# Side-chain replacements in a minibinder against a DALR domain

The target is a DALR anticodon-binding domain-containing protein from Veillonellaceae, and the sequence used here may represent a single domain of it. Its binding site is a largely helical surface that mixes hydrophobic side chains with charged and polar ones.

Target sequence: DTRNASEAAKRADALIRADLMSQTELLQAYTRVGNMVKDADDTQVNPDLFETEEERALYGAVVAMQANLPQKYAVYDYAGAAEVLAEGIGAINAFLDNVLVMHKDEAVKQNRLNLLTLTFSLIQPIGDIKKLS

Starting binder, 70 residues: SIMEELKEAARLVKEVMDIYDSGEPDAEALREVARRFFELGERSKNPFISTLGYYLGLRTLELAEIVESQ

This is the structural model for those sequences.
Amino acid sequence: DTRNASEAAKRADALIRADLMSQTELLQAYTRVGNMVKDADDTQVNPDLFETEEERALYGAVVAMQANLPQKYAVYDYAGAAEVLAEGIGAINAFLDNVLVMHKDEAVKQNRLNLLTLTFSLIQPIGDIKKLS
Amino acid sequence: SIMEELKEAARLVKEVMDIYDSGEPDAEALREVARRFFELGERSKNPFISTLGYYLGLRTLELAEIVESQ
């Protein structure tokens, strides 16, 4: 049945396109984080040094994602991992859009970089992964 | 590096969308992008990038089949 096959193809097309758009947003957000912190490896975040709601919101999102990601990676569930990571997109973008990372106070600057490094660690999970270049 | 792999993944997704939205999408061009996704997934030592590559490669092949069936 050509009509039924054509309608099924249009539905599959719409779903795949929506999925690809979602992956674009996800990749863009985590690439923005990675560009800021490439080779950094310090994830020590001190919440007492937060000055902005964006810092607090991103840290809260990262903690929540840390609780939910390992089981997705353990069973190679990319769709599940992407859903968890997507919950952080808004907080990531708000932080990067509104918070000056390169603050003149070195402790505040380093804390903001450490928060981003911690955020980026969400896509550098587990196993024997050596320090990333 | 993971940054190079992230950038490659993002570029490949954009390429799929550009090919598909071109007015006369080319199924063979989509299959070539899928191959590059699979290669990215195969060679990456990062589990996120690896599973992303295989996932998006498959989605791109599905899109190519849709294009060819029309």

Binder helix 1 runs from target F120 and I123 past L27 and L20 to D13 and R17. Helix 3 lies alongside, reaching target Y78, L85, D19 and I16. All structures and changes in binding described here are predictions, and none has been measured. Each design is compared with the parent sequence, meaning the best binder so far.

## M3->L + T51->S

This pair of replacements is favored by the calculation. In helix 1, L3 keeps the methionine's contacts with target T31, G34 and N35 but loses F120. In helix 3, the smaller S51 still meets target Y78. Binder L6 now reaches target Y30, while binder K7 touches target T31 and hydrogen-bonds to N35. Helix 1 may be settling more closely, though neither replacement can be credited alone. Both enter the parent sequence.

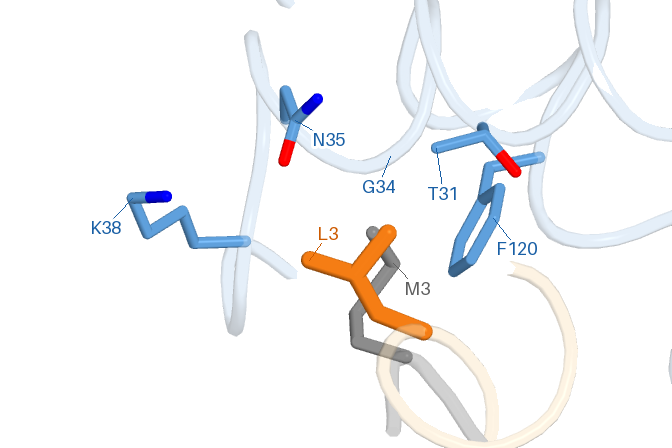
M3->L near target T31, G34, N35 and F120, with the old side chain gray, the new one orange and target residues blue. These views use one predicted model apiece and draw its polar contacts as dashes; the text counts only contacts that most of the models share.

## I66->V

The calculation is indifferent to this shortening, late in helix 3. Isoleucine contacts target A12 and D13, whereas valine contacts target A9 and D13. Binder L63 gains target D13, and binder E62 loses target I16. These exchanges appear to balance, and I66 stays.

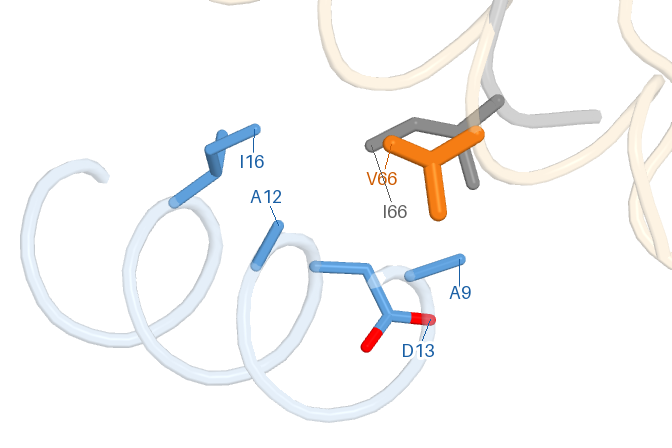
I66->V beside target A9, A12, D13 and I16.

## K7->Q

Glutamine at this helix 1 position is neither favored nor disfavored. It preserves the lysine's hydrogen bond to target N35 but gives up the contact with T31. A neutral polar group evidently serves as well as a charged one, and the parent sequence keeps K7.

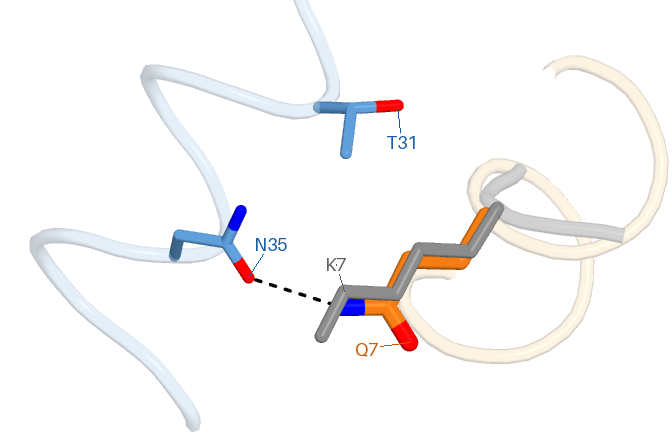
K7->Q with target T31 and N35.

## Y20->K + N46->M

Together these replacements leave predicted binding essentially unchanged. In helix 1, K20 trades the tyrosine's hydrogen bond to target D13 for a salt bridge and still lies against R17. In the loop, M46 touches target Q124 but cannot make the asparagine's hydrogen bond to the I123 backbone. Gains and losses may cancel, and neither replacement is kept.

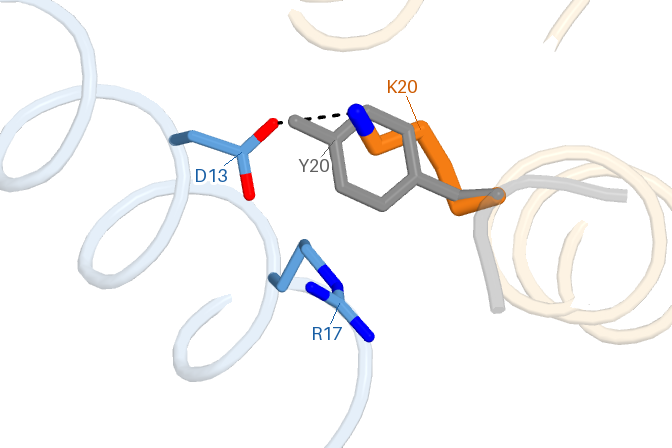
Y20->K beside target D13 and R17.

## L6->Y + P47->Q

This design is strongly disfavored by the calculation. In helix 1, L6 contacts target Y30 and F120, whereas tyrosine leaves F120 and meets L27, Y30, T31 and I123. In helix 3, Q47 exchanges the proline's contacts with target Y78 and P125 for Y76, and the contacts of binder F48, L52 and Y55 also shift. A large polar ring may fit poorly at position 6, but its effect is not isolated. The design is discarded.

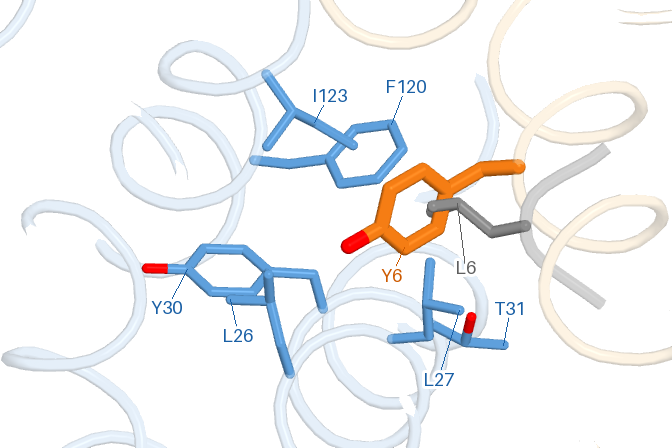
L6->Y among target L27, Y30, T31, F120 and I123.

## A9->W + P47->M

The calculation disfavors this combination by a wide margin. In helix 1, W9 contacts only target L27, just as alanine does, so its bulk finds no new partner. M47 loses target P125 and merely grazes Y78 and G127. Crowding at position 9, looser contact at 47, or both could be responsible. The parent sequence stands.

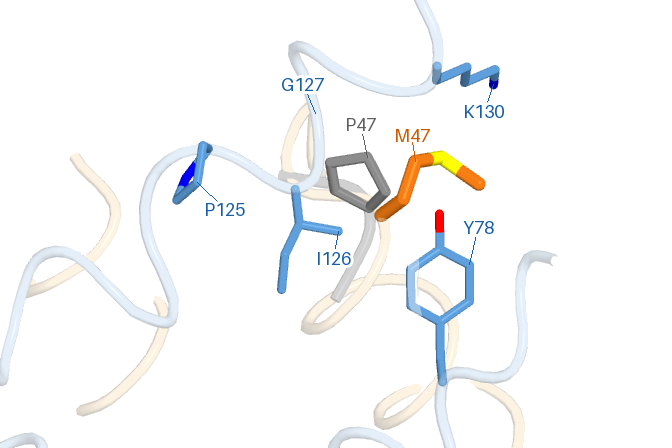
P47->M near target Y78, P125 and G127.

## I2->M + M17->L

These helix 1 replacements are favored by the calculation. M2 retains target F120 and I123 while releasing Q124, and L17 covers target L20 and M21 as methionine does. Binder V16 gains target L20 and binder L63 gains target D13, although binder N46 loses its hydrogen bond to the target backbone. A better hydrophobic fit is plausible, but the contacts do not show which replacement matters. Both are carried forward.

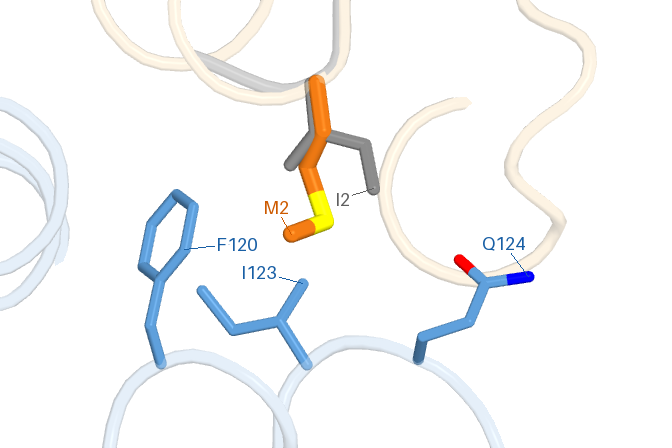
I2->M against target F120, I123 and Q124.

## D21->E + F48->Y

This design is heavily disfavored, and the calculation cannot place it reliably on the target. In the parent sequence, D21 in helix 1 forms a salt bridge with target R17, while F48 in helix 3 sits among target Y73, Y78, A81, A82, L85 and I123. One replacement lengthens a charged side chain, and the other brings a hydroxyl into a mostly hydrophobic pocket. Without a dependable structure, the cause remains open. Neither is kept.

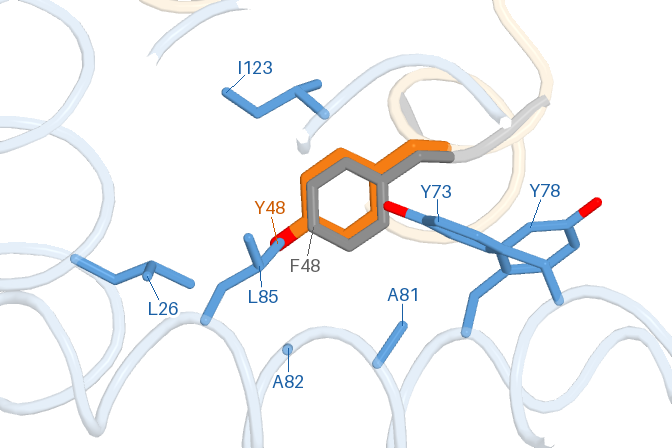
F48->Y, laid onto the parent's pose, among target Y73, Y78, A81, A82, L85 and I123.

## A10->L

Leucine in the middle of helix 1 is favored by the calculation. Alanine touches only target L27, whereas leucine extends to T24 and Q28 as well. It probably fills space that the methyl group leaves empty, covering the nonpolar portions of these polar neighbors. Because the replacement is made alone, the gain belongs to it, and L10 joins the parent sequence.

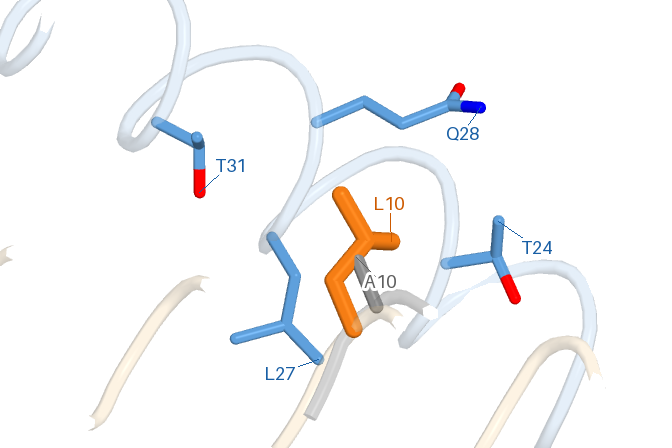
A10->L facing target T24, L27 and Q28.

## P47->L

This replacement makes no appreciable difference to the calculation. Leucine leaves target P125 for Y73 and Y76. Binder L6 gains target Y30, while binder A9, F48 and L56 lose target L27, A81 and Q23, respectively. P47 stays, but it is evidently not indispensable. This points suspicion toward L6->Y and A9->W in the earlier pairs, although glutamine and methionine at 47 need not behave like leucine.

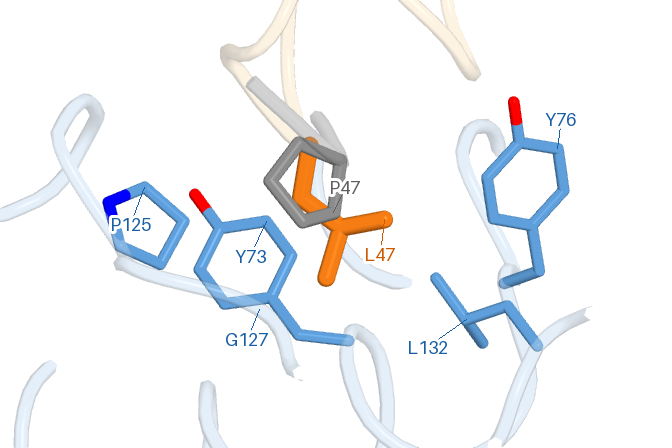
P47->L near target Y73, Y76 and P125.

## E62->F

The calculation has no preference between these helix 3 residues. Both glutamate and phenylalanine rest against target I16, and the ring reaches nothing new. Hydrophobicity alone seems to add little at this position, so E62 remains.

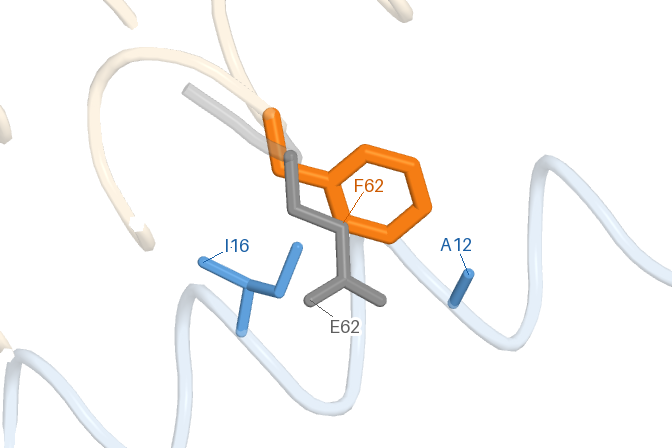
E62->F beside target A12 and I16.

## L52->I

Exchanging these isomers in helix 3 is neutral in the calculation. Each only brushes target L27, so moving the branch point probably changes little at the interface. The parent sequence retains L52.

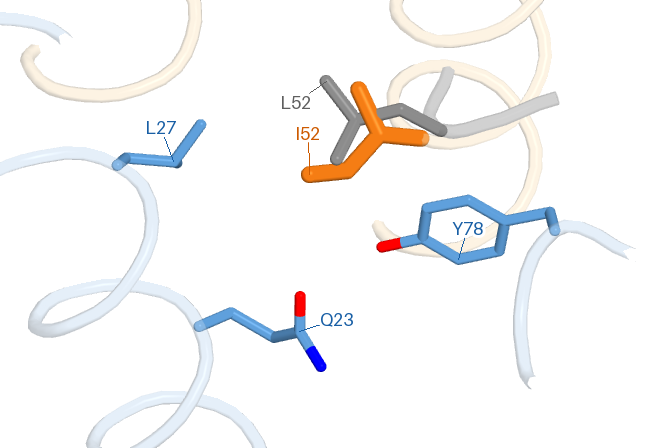
L52->I near target Q23, L27 and Y78.

## V13->R + Y55->W

The calculation strongly disfavors this pair. In helix 1, R13 abandons the valine's hydrophobic contact with target L20 and hydrogen-bonds to T24. In helix 3, W55 touches target D19 and Q23 but lacks the tyrosine's hydrogen bond to D19. Binder L10, L17 and L63 also lose target T24, L20 and D13, respectively. Uncovering L20 and losing the bond to D19 could each be costly, and both replacements are dropped.

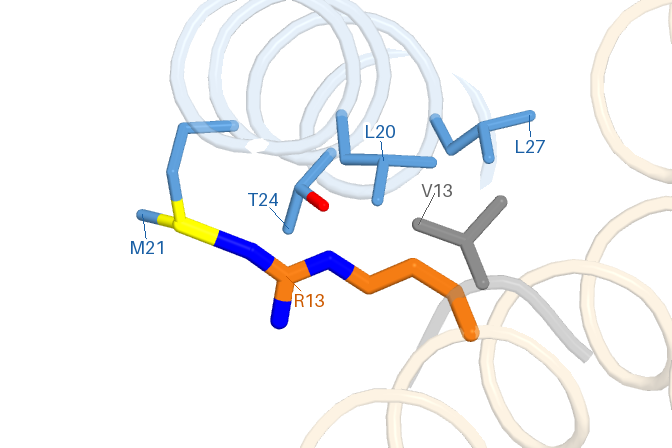
V13->R among target L20, M21, T24 and L27.

## F48->Y

Made alone, this replacement is neither favored nor disfavored. Tyrosine keeps target Y78, A81, L85 and I123, loses Y73, and adds A82 and P125. The pocket therefore seems to accept either ring. The earlier setback may stem from D21->E or from the combination, although the parent sequence has since gained L10. F48 is retained.

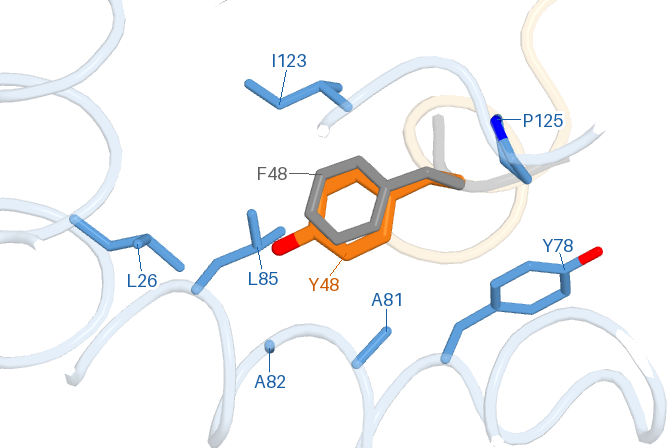
F48->Y among target Y78, A81, A82, L85, I123 and P125.

## S51->K + Q70->Y

This design comes out level with the parent sequence. K51 contacts target Y78 as serine does. At the binder's C-terminus, Y70 hydrogen-bonds to target D13, which glutamine scarcely reaches. A bond at a mobile, exposed chain end may be worth little, and neither replacement is adopted.

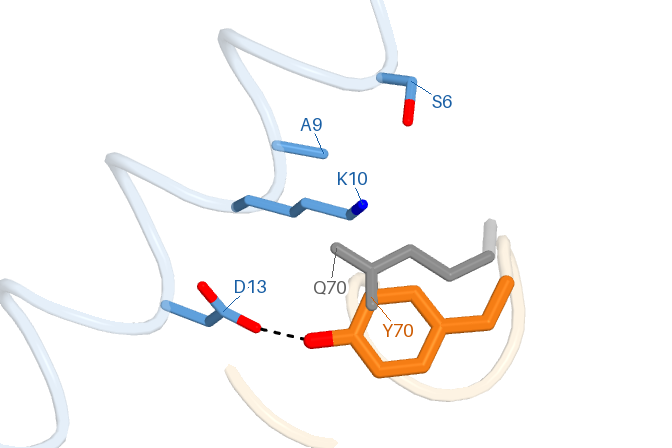
Q70->Y near target A9, K10 and D13.

## L10->M + E62->D

These replacements are disfavored by the calculation. M10 keeps target L27 and Q28 but shifts from T24 to T31, and the shorter D62 almost loses touch with target I16. Branched leucine may fill its space better, and position 62 may need the reach of glutamate or phenylalanine. The two effects cannot be separated, and the parent sequence is unchanged.

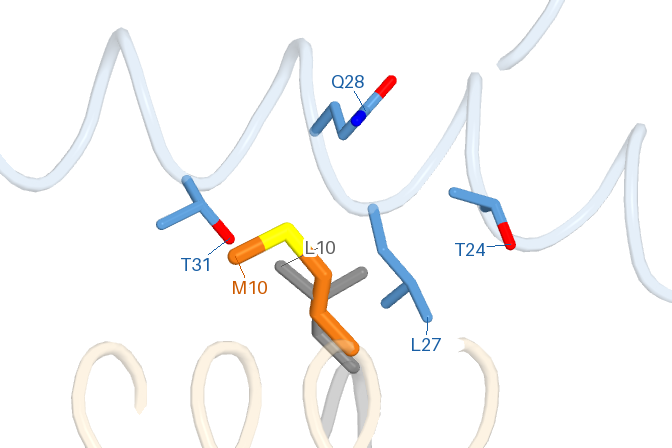
L10->M facing target T24, L27, Q28 and T31.

## L17->F

The calculation treats phenylalanine and leucine about equally here. Both cover target L20 and M21. Binder L6 gains target Y30, while binder L10 and L63 lose target T24 and D13. The patch appears to accept several hydrophobic shapes without rewarding extra size, so L17 stays.

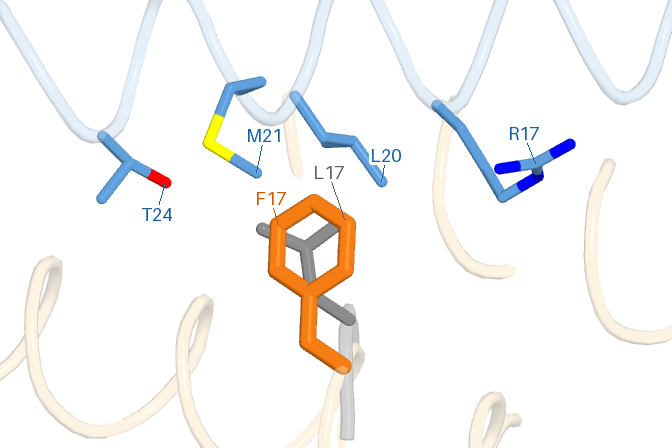
L17->F against target L20 and M21.

## L3->M + N46->D

Restoring methionine together with this loop replacement has no clear effect on predicted binding. M3 keeps target G34 and F120 and exchanges T31 for N35. D46, like the asparagine in the parent sequence, makes only glancing contact near target I123. The result gives no reason to think leucine essential at position 3, but neither replacement is taken up.

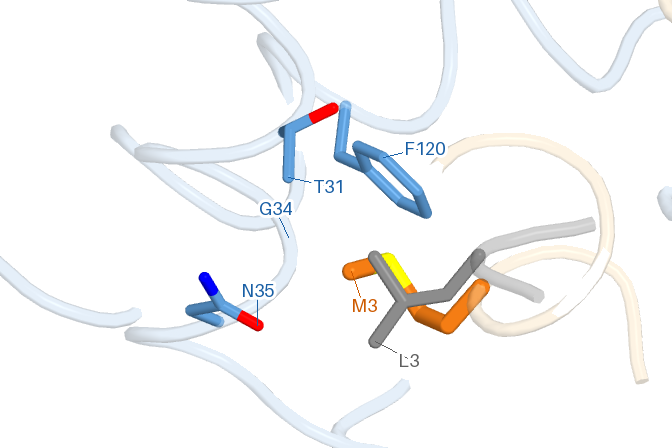
L3->M near target T31, G34, N35 and F120.

## The final design and what the target prefers

The best design carries I2->M + M3->L + A10->L + M17->L + T51->S. The calculation strongly favors it over the starting binder and predicts its interface with confidence.

Final sequence: SMLEELKEALRLVKEVLDIYDSGEPDAEALREVARRFFELGERSKNPFISSLGYYLGLRTLELAEIVESQ

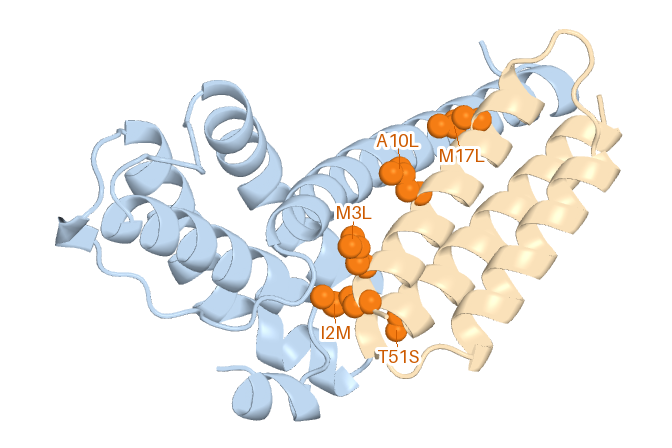
The final complex, with the target pale blue, the binder pale orange and side chains that differ from the start shown as orange spheres.

The predictions favor a continuous stripe of medium-sized hydrophobic side chains along binder helix 1. M2, L3 and L6 gather around target F120, and V13, V16 and L17 cover target L20. Between them, leucine at position 10 lies over target T24, L27 and Q28, and is the only replacement shown to help on its own. Helix 3 supplies an aromatic ring at position 48, either phenylalanine or tyrosine, for the pocket around target Y78, L85 and I123. Binder R59, E62, L63 and I66 cover the area around target I16 and A12.

Polar partners complete the modeled interface: binder K7 or Q7 with target N35, binder Y20 with target D13, binder D21 with target R17, and binder Y55 with target D19. Binder positions 46, 51 and 52 appear tolerant of the replacements tried.

The predictions argue against large aromatic residues at binder positions 6 and 9, arginine at 13, tryptophan at 55 and glutamate at 21, and less strongly against methionine at 10 and aspartate at 62. Each warning comes from a paired design and is therefore provisional. Overall, the calculation favors filling available hydrophobic space with a side chain of matching size, while extra bulk or new polar bonds bring no evident gain.